User: The target is an ACT domain-containing protein from a Betaproteobacteria bacterium.

Target sequence: MIRKVSYFSMKVPNRPGVGMQMLKTIAMSKHNLLAFTGFPQGGKAQVDFVPANPAEFAKGAKKHGVNLGKRKTAFLVQGEDRVGALLRVLDKLAKAKINMVAMDAVTAGNRRFGAIFWVKPKDIARTSRLLGAR

Starting minibinder: GKKPFKVTKKELANFLKNKIEAFKFAGLEAAAESLQKELDKLQNNPEARKKIIKQYEKHYQKIYEAQQQ

Folding the sequences together gives this model.
């Protein structure tokens, strides 16, 4: 399954266990996450949240005084056959001459492995149509 | 312009430990195991360490730049 997703980023301490604490906190707030990823940066970590419902997630974060960054757009590949799905996506993008500028492996909810990927802003609409993304 | 993305062994190890925990929490045992093998190489194999760090630096640089567009 391919989705056009919104995601939000924030900076957190880069210490063991902090990622798990955040996931538990989000689970306790009952927001459904499609994916979670990030990277270390400048002594901290940037974490990226991909909620199932971006508007509800942002509303909940604001209600709890959490400062989310700007909503951004990416694509999420999910499924049990993640490798096969990703290869099909790469093939379609190559044939359409769309450049995938970055990709990362993500946790996907409910025992699923996923991949998140980015294209240039000018290619978002065309990529969504090509892949049947919602 | 933007500075090259740099991470220390300790910074990368800490982040990978958190990612492994997240994969386990999501029930993704195979992905967690694969990442654990990479973490073990980072921590215990000096010959592989520099290459692993460099690969992650290039990887994260691309993600960071994609998010800034």
């Amino acid at each position: 399954m391919i989705r056009k997703v919104s995601y939000f980023s924030m900076k957190v301490p880069n210490r063991p266990g902090v990622g798990m604490q955040m996931l538990k906190t989000i689970a306790m707030s009952k927001h459904n996450l499609l994916a979670f990823t990030g990277f270390p940066q400048g002594g901290k970590a940037q974490v990226d949240f991909v909620p199932a419902n971006p508007a509800e997630f942002a509303k909940g974060a604001k209600k709890h005084g959490v400062n989310l960054g700007k909503r951004k757009t990416a694509f999420l590949v999910q499924g049990e056959d993640r490798v096969g799905a990703l290869l099909r996506v790469l093939d379609k993008l190559a044939k359409a001459k769309i450049n995938m500028v970055a990709m990362d492996a993500v946790t996907a909810g409910n025992r699923r492995f996923g991949a998140i990927f980015w294209v240039k802003p000018k290619d978002i609409a065309r990529t969504s149509r090509l892949l049947g993304a919602r | 312009g933007k500075k090259p993305f740099k991470v220390t062994k300790k910074e990368l190890a800490n982040f990978l430990k958190n990612k492994i925990e997240a994969f386990k929490f999501a029930g993704l045992e195979a992905a967690a195991e694969s990442l654990q093998k990479e973490l073990d190489k980072l921590q215990n194999n000096p010959e592989a360490r520099k290459k692993i760090i460099k690969q992650y630096e290039k990887h994260y640089q691309k993600i960071y730049e994609a998010q800034q567009q």

Expert: The structures and binding effects here are model predictions, so experiments might show something different.

User: What do the binder mutations A22N, A26W and Q68W do?

Expert: This variant is predicted to bind far worse than the start, which remains the reference. Originally, binder A22 and A26 rest against target F36 and T107, respectively, while Q68 grazes target K72. The larger side chains may not fit together, but the variant cannot be placed reliably enough to tell.

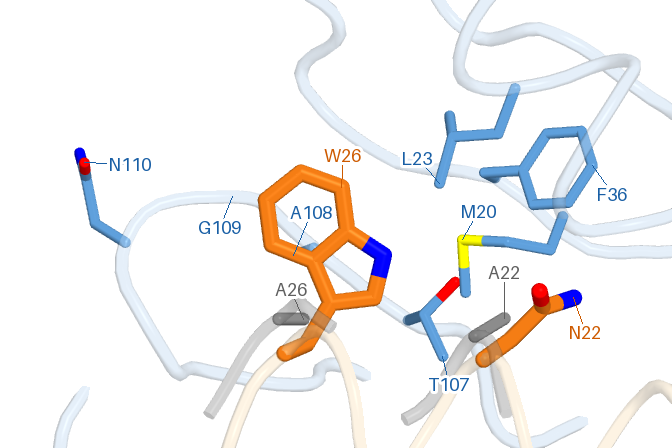
A26W and A22N near target L23, F36 and T107, with old side chains gray, new ones orange and target residues blue. Here and below, any dashes link polar atoms that lie close in one sampled model; the discussion ignores those that don't recur across predictions.

User: What about E11T with A66Y?

Expert: Predicted binding is far worse. In the reference, binder E11 makes a backbone hydrogen bond to target N14, and A66 in helix 3 lies against target W118. Tyrosine could crowd that spot, though the new binding arrangement is too uncertain to blame either mutation.

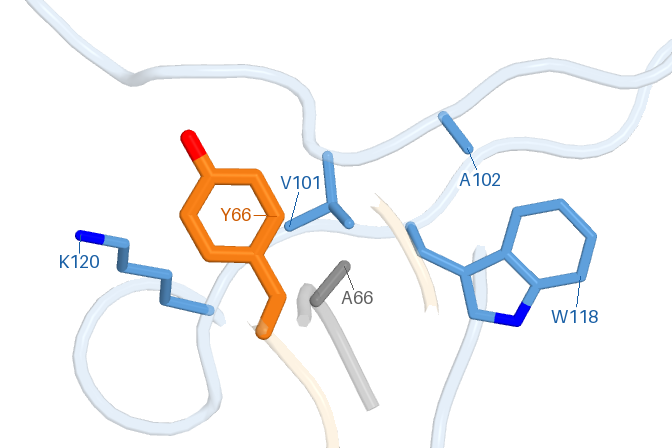
A66Y beside target V101, A102, W118 and K120.

User: And F23Q, L28D and A66W?

Expert: The variant is predicted to bind worse. Binder F23 and L28 originally cover a patch including target T107 and F113, and A66 meets target W118. Polar replacements plausibly weaken the hydrophobic cover, but there is no dependable pose to check this against.

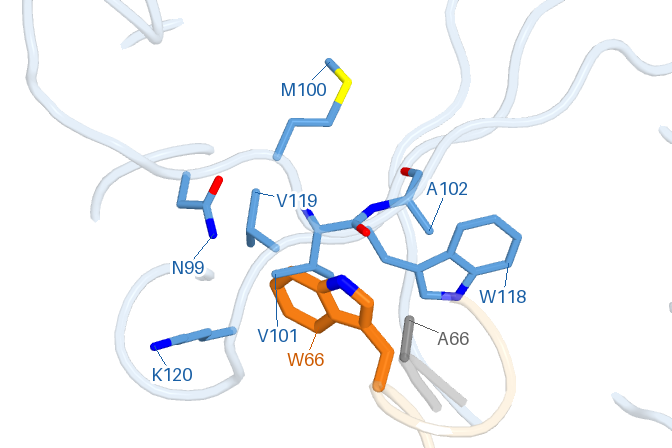
A66W near target V101, W118 and K120, with the variant laid onto the reference pose.

User: How do F5I and N18Q fare?

Expert: Together they are predicted to bind better, and both enter the reference. Binder I5, in the opening loop, keeps the contact with target F39. In helix 1, N18 hydrogen-bonds to the target backbone at R15, G17 and V18, whereas Q18 bonds to target N14 and the G19 backbone. Binder K17, E21 and F25 also gain contacts, so the longer amide may seat the helix better, although neither mutation is tested alone.

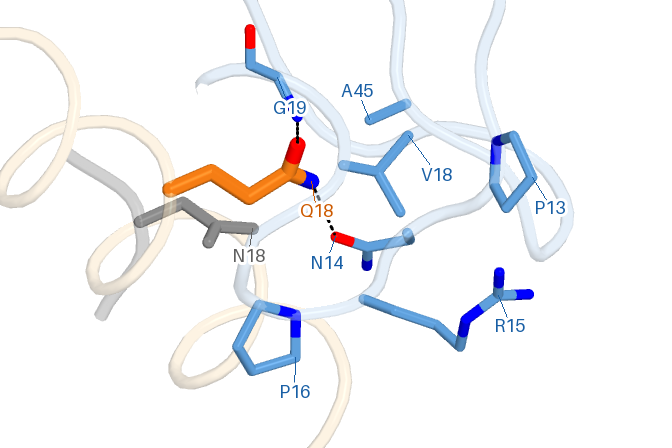
N18Q among target N14, R15, P16, V18 and G19.

User: What happens with I5V, A31V and Q67E?

Expert: They make predicted binding worse. Binder V5 loses the packing against target F39, and position 31 in helix 2 stays marginal. In helix 3, Q67 hydrogen-bonds to target Q46 and D48. E67 bonds to target Y7 and Q46 but puts a negative charge near D48, so repulsion and lost packing may both contribute.

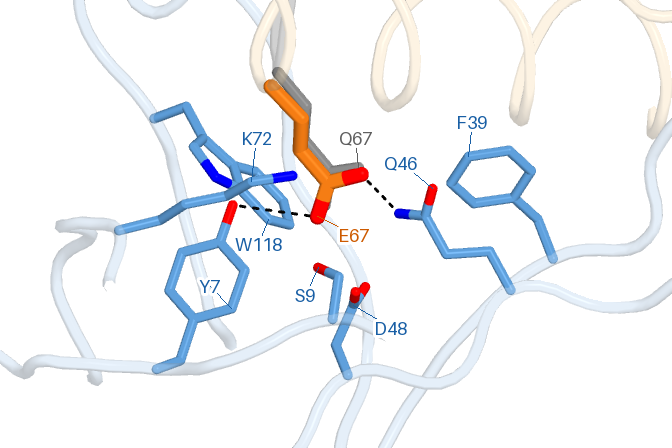
Q67E near target Y7, Q46, D48 and W118.

User: What about F23Y and A26W?

Expert: Predicted binding is about the same, so the reference stands. Where binder A26 only brushes target K30, W26 spreads over a surface including target L23, L33, F36 and T107. However, Y23 gives up the packing of F23 against target V106, and binder F25 loses target K30. Gains and losses may cancel.

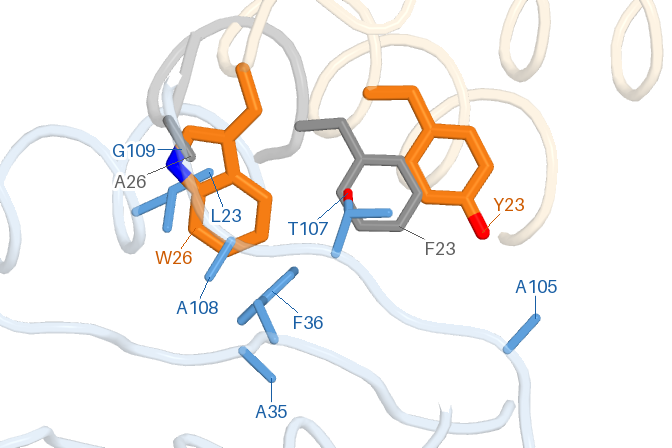
A26W and F23Y near target L23, F36, A105 and T107.

User: And N14F with L28A?

Expert: This pair is predicted to bind worse. Binder F14 still lies along the target's N14 to P16 loop, but its ring cannot make asparagine's hydrogen bond to the backbone there. Binder A28 loses leucine's contacts with target T107 and R111. Either mutation could be responsible.

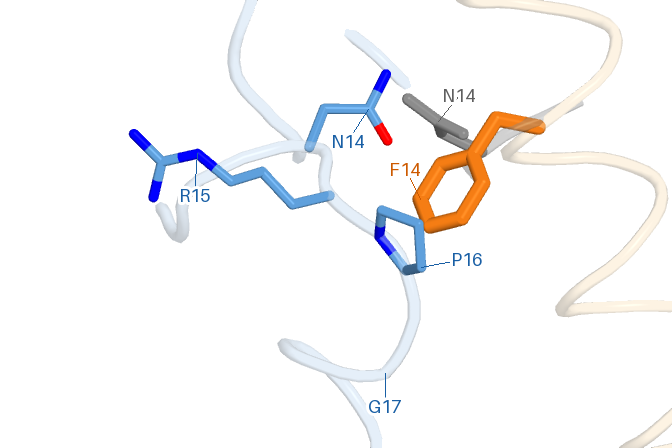
Binder N14F beside target N14, R15, P16 and G17.

User: How about N14F, K19F and A26W?

Expert: The prediction is for worse binding. Binder F19 trades lysine's salt bridge with target D104 for packing along target F36, T37 and G38, and W26 reaches target A27, K30 and F36. Meanwhile, binder F14 again lacks the hydrogen bond, and K17 and E21 lose contacts with target P16 and G17. A looser hold on that loop may outweigh the added packing.

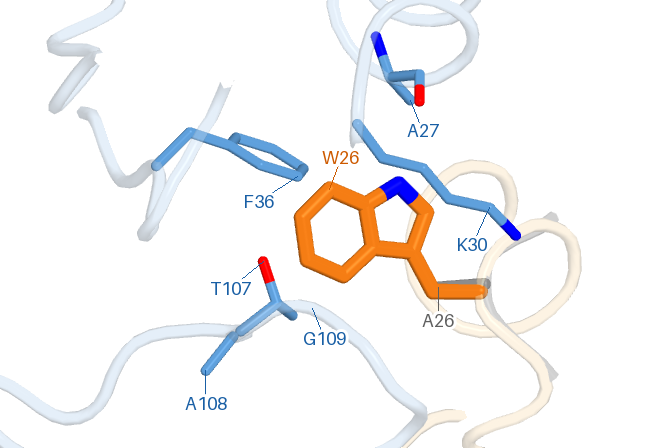
A26W near target A27, K30 and F36, with the old binder laid onto the new pose.

User: What do K19F, F23Y and A26W give?

Expert: This variant is predicted to bind better and becomes the reference. Binder F19 gives up the salt bridge to lie on target F36, T37 and V47. Y23 shifts from target V106 to F36, and W26 meets target K30, L33 and F36. Since F23Y and A26W together are neutral, K19F makes the difference in this background, probably by completing an aromatic cluster around target F36.

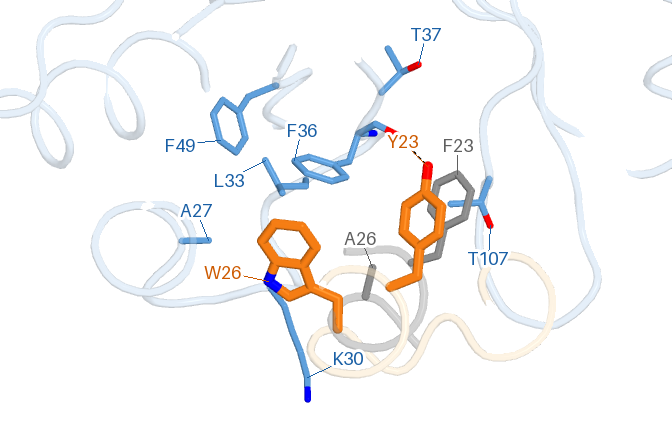
A26W and F23Y near target K30, L33, F36 and T37.

User: What about I5V and K62W?

Expert: They are predicted to bind worse. Binder K62 in helix 3 hardly reaches the target, whereas W62 lies along target M100 to M103 and hydrogen-bonds to the V101 backbone. But V5 loses isoleucine's packing against target F39 and Q41. Both variants containing V5 fall behind, suggesting that valine is too short here.

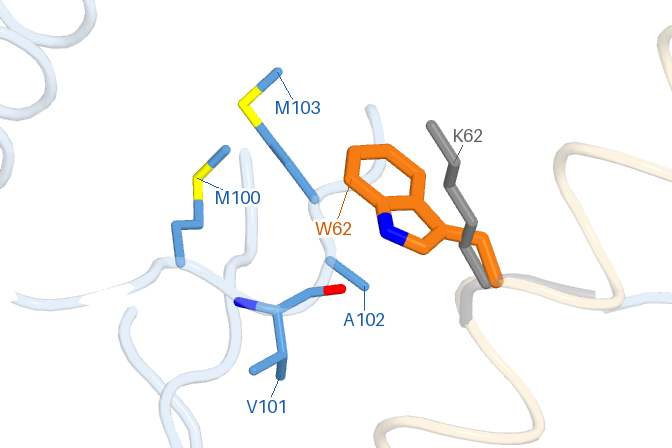
K62W beside target M100, V101, A102 and M103.

User: And L28A with Y56K?

Expert: Predicted binding is better, and both mutations join the reference. Binder A28, in the loop after helix 1, keeps target T107 but loses G109. Position 56 in helix 3 has no stable target contact before or after. Binder Q18 rearranges its contacts and F25 gains target L23, yet the contacts do not clearly explain the gain. L28A also appears in an earlier losing variant, so alanine cannot simply take the credit.

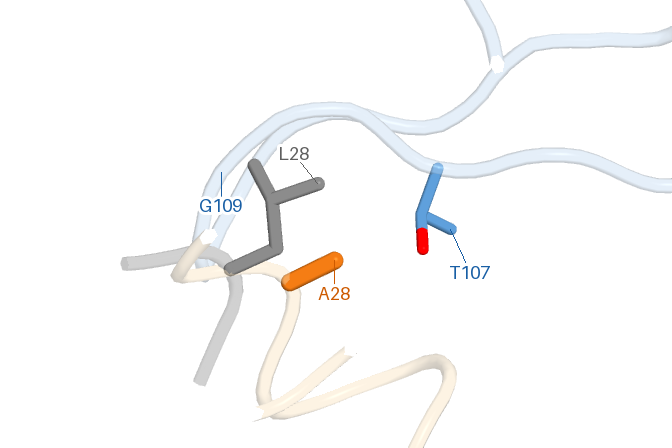
L28A beside target T107 and G109.

User: How do I5Y and F19W fare?

Expert: The variant is predicted to bind worse. Binder Y5 leaves target F39 and Q41 for P40, hydrogen-bonding to its backbone. W19 touches the same target residues as F19, namely F36, T37, G38 and V47. The larger ring finds no new partner, and losing target F39 at position 5 may be costly.

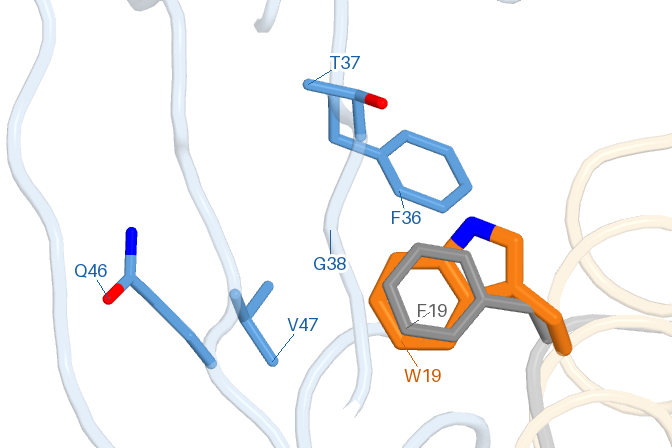
F19W against target F36, T37, G38 and V47.

User: What happens with E11R and Q68H?

Expert: Predicted binding is essentially unchanged, and neither is kept. Binder R11 retains the backbone hydrogen bond to target N14 and adds one to target G42, while H68 merely skims target K72, where Q68 has no lasting contact. Binder I5 and V7 lose target F39 and P40, perhaps offsetting the additions.

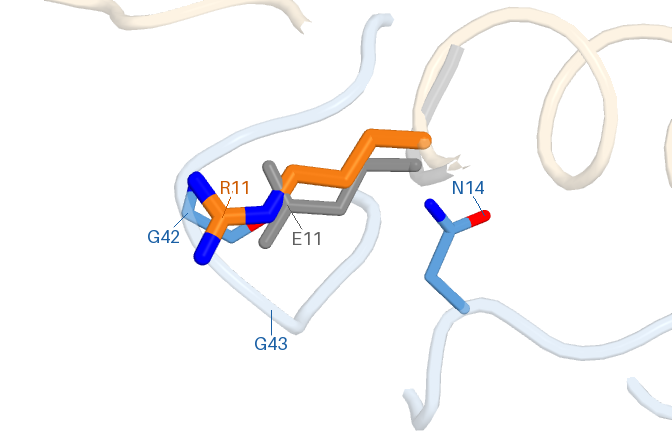
E11R near target N14, G42 and G43.

User: And F25N with Y64R?

Expert: This variant is predicted to bind about as well as the reference, which stays. Binder N25 loses most of phenylalanine's contact with target M20, L23 and K24. R64 keeps tyrosine's packing against target F39 and hydrogen-bonds to target Q41. The effects may balance, or both positions may be tolerant.

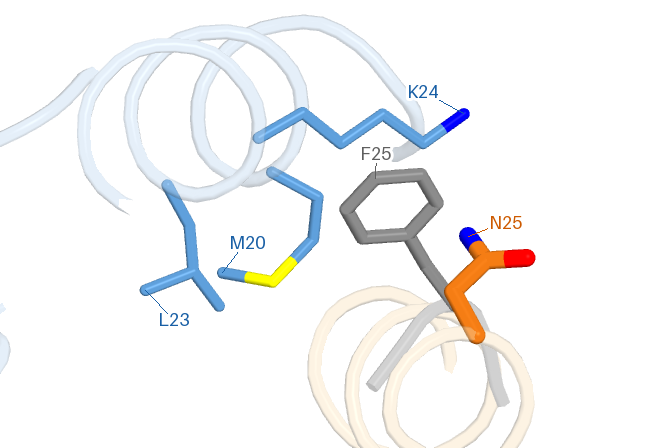
F25N beside target M20, L23 and K24.

User: What about E21A and F25W?

Expert: They leave predicted binding about level and are not carried forward. Binder A21 loses glutamate's contact with target P16 and its hydrogen bond to the G17 backbone. W25 keeps target M20, L23 and K24 and extends to K30, which may compensate.

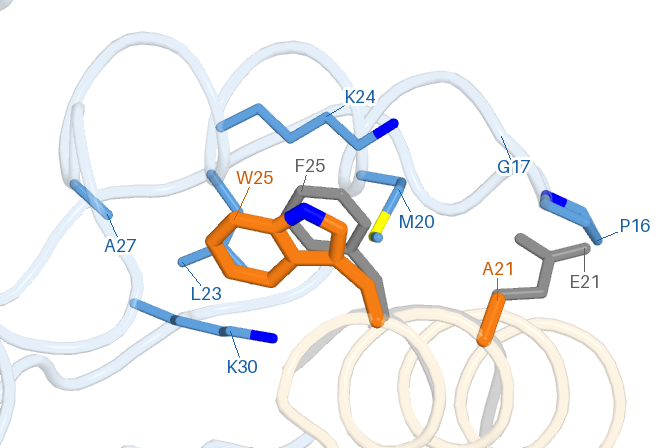
F25W and E21A near target P16, G17, M20, L23, K24 and K30.

User: What do I5W, I63D and Q69W do?

Expert: The variant is predicted to bind far worse. Binder I63 in helix 3 nestles against target F39, D104 and W118. D63 keeps only the F39 packing and brings a negative charge close to target D104, a likely source of repulsion. Binder W5 retains isoleucine's partners, while W69 trades a hydrogen bond to the target T73 backbone for packing against target V101 and K120. Their effects cannot be separated out.

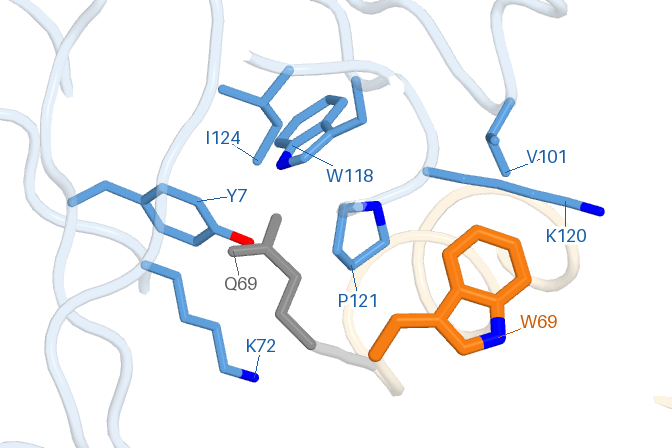
Q69W near target K72, V101, K120 and P121.

User: How about H59Y and I63D?

Expert: Far worse binding is predicted here too. Binder Y59 preserves histidine's hydrogen bond and packing with target D104, but D63 again loses target W118 and sits near that acidic side chain. Binder Q69 also loses its contacts. Two large drops sharing I63D point to aspartate as the likely cause, though it is never tested alone.

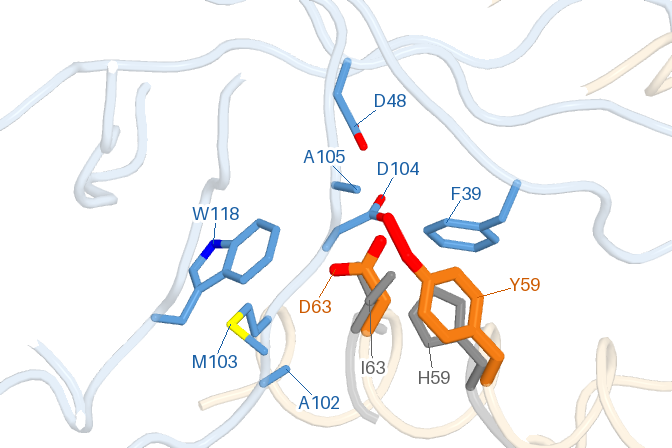
I63D and H59Y near target F39, D104 and W118.

User: And F19R, A22L and A28I?

Expert: This combination is predicted to bind far worse. Binder R19 forms a salt bridge with target D104 but abandons phenylalanine's packing on target F36, T37, G38 and V47, and binder Y23 loses its hydrogen bond to the F36 backbone. L22 adds target M20 to alanine's contacts, and I28 still touches target T107. Breaking the aromatic cluster probably hurts, and bulk at position 22 may contribute.

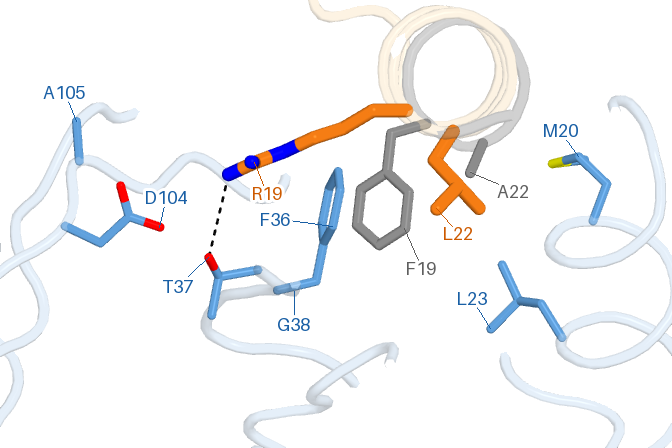
F19R and A22L near target M20, L23, F36, G38 and D104.

User: Which design is best overall?

Expert: The reference carrying F5I, N18Q, K19F, F23Y, A26W, L28A and Y56K is best. It is predicted to bind far better than the start, with a confidently modelled interface.

Final sequence: GKKPIKVTKKELANFLKQFIEAYKFWGAEAAAESLQKELDKLQNNPEARKKIIKQKEKHYQKIYEAQQQ

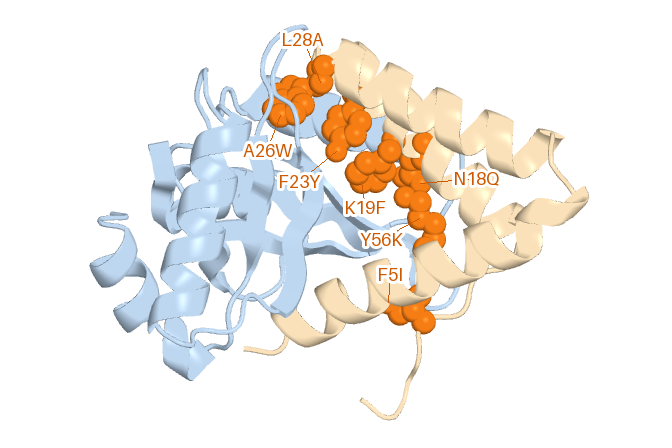
The final complex, with the target pale blue, the binder pale orange and side chains that differ from the start as orange spheres.

User: What does this target want from a binder?

Expert: The predictions favor aromatic side chains around target F36, supplied by binder F19, Y23 and W26, with a small A22 among them. Phenylalanine at 19 has the clearest support, outperforming a salt-bridging lysine when the other two rings are present. Along the target's N14 to G19 stretch, they favor amides that can reach the backbone, as with binder N14 and Q18.

Around target F39, P40 and W118, the modelled interface rests on hydrophobic binder residues I5, F15, Y60 and I63. Beside them, binder H59 and Q67 hydrogen-bond to the target's acidic D104 and D48. Binder positions 21, 25 and 64 appear more flexible in what they accept.

The predictions argue against acidic side chains at binder 63 and 67, phenylalanine at 14, valine at 5 and larger residues at 22 or 66, although all of these come from combined mutations. Extra contacts alone do not ensure better predicted binding, especially when they come with lost packing or neighboring like charges.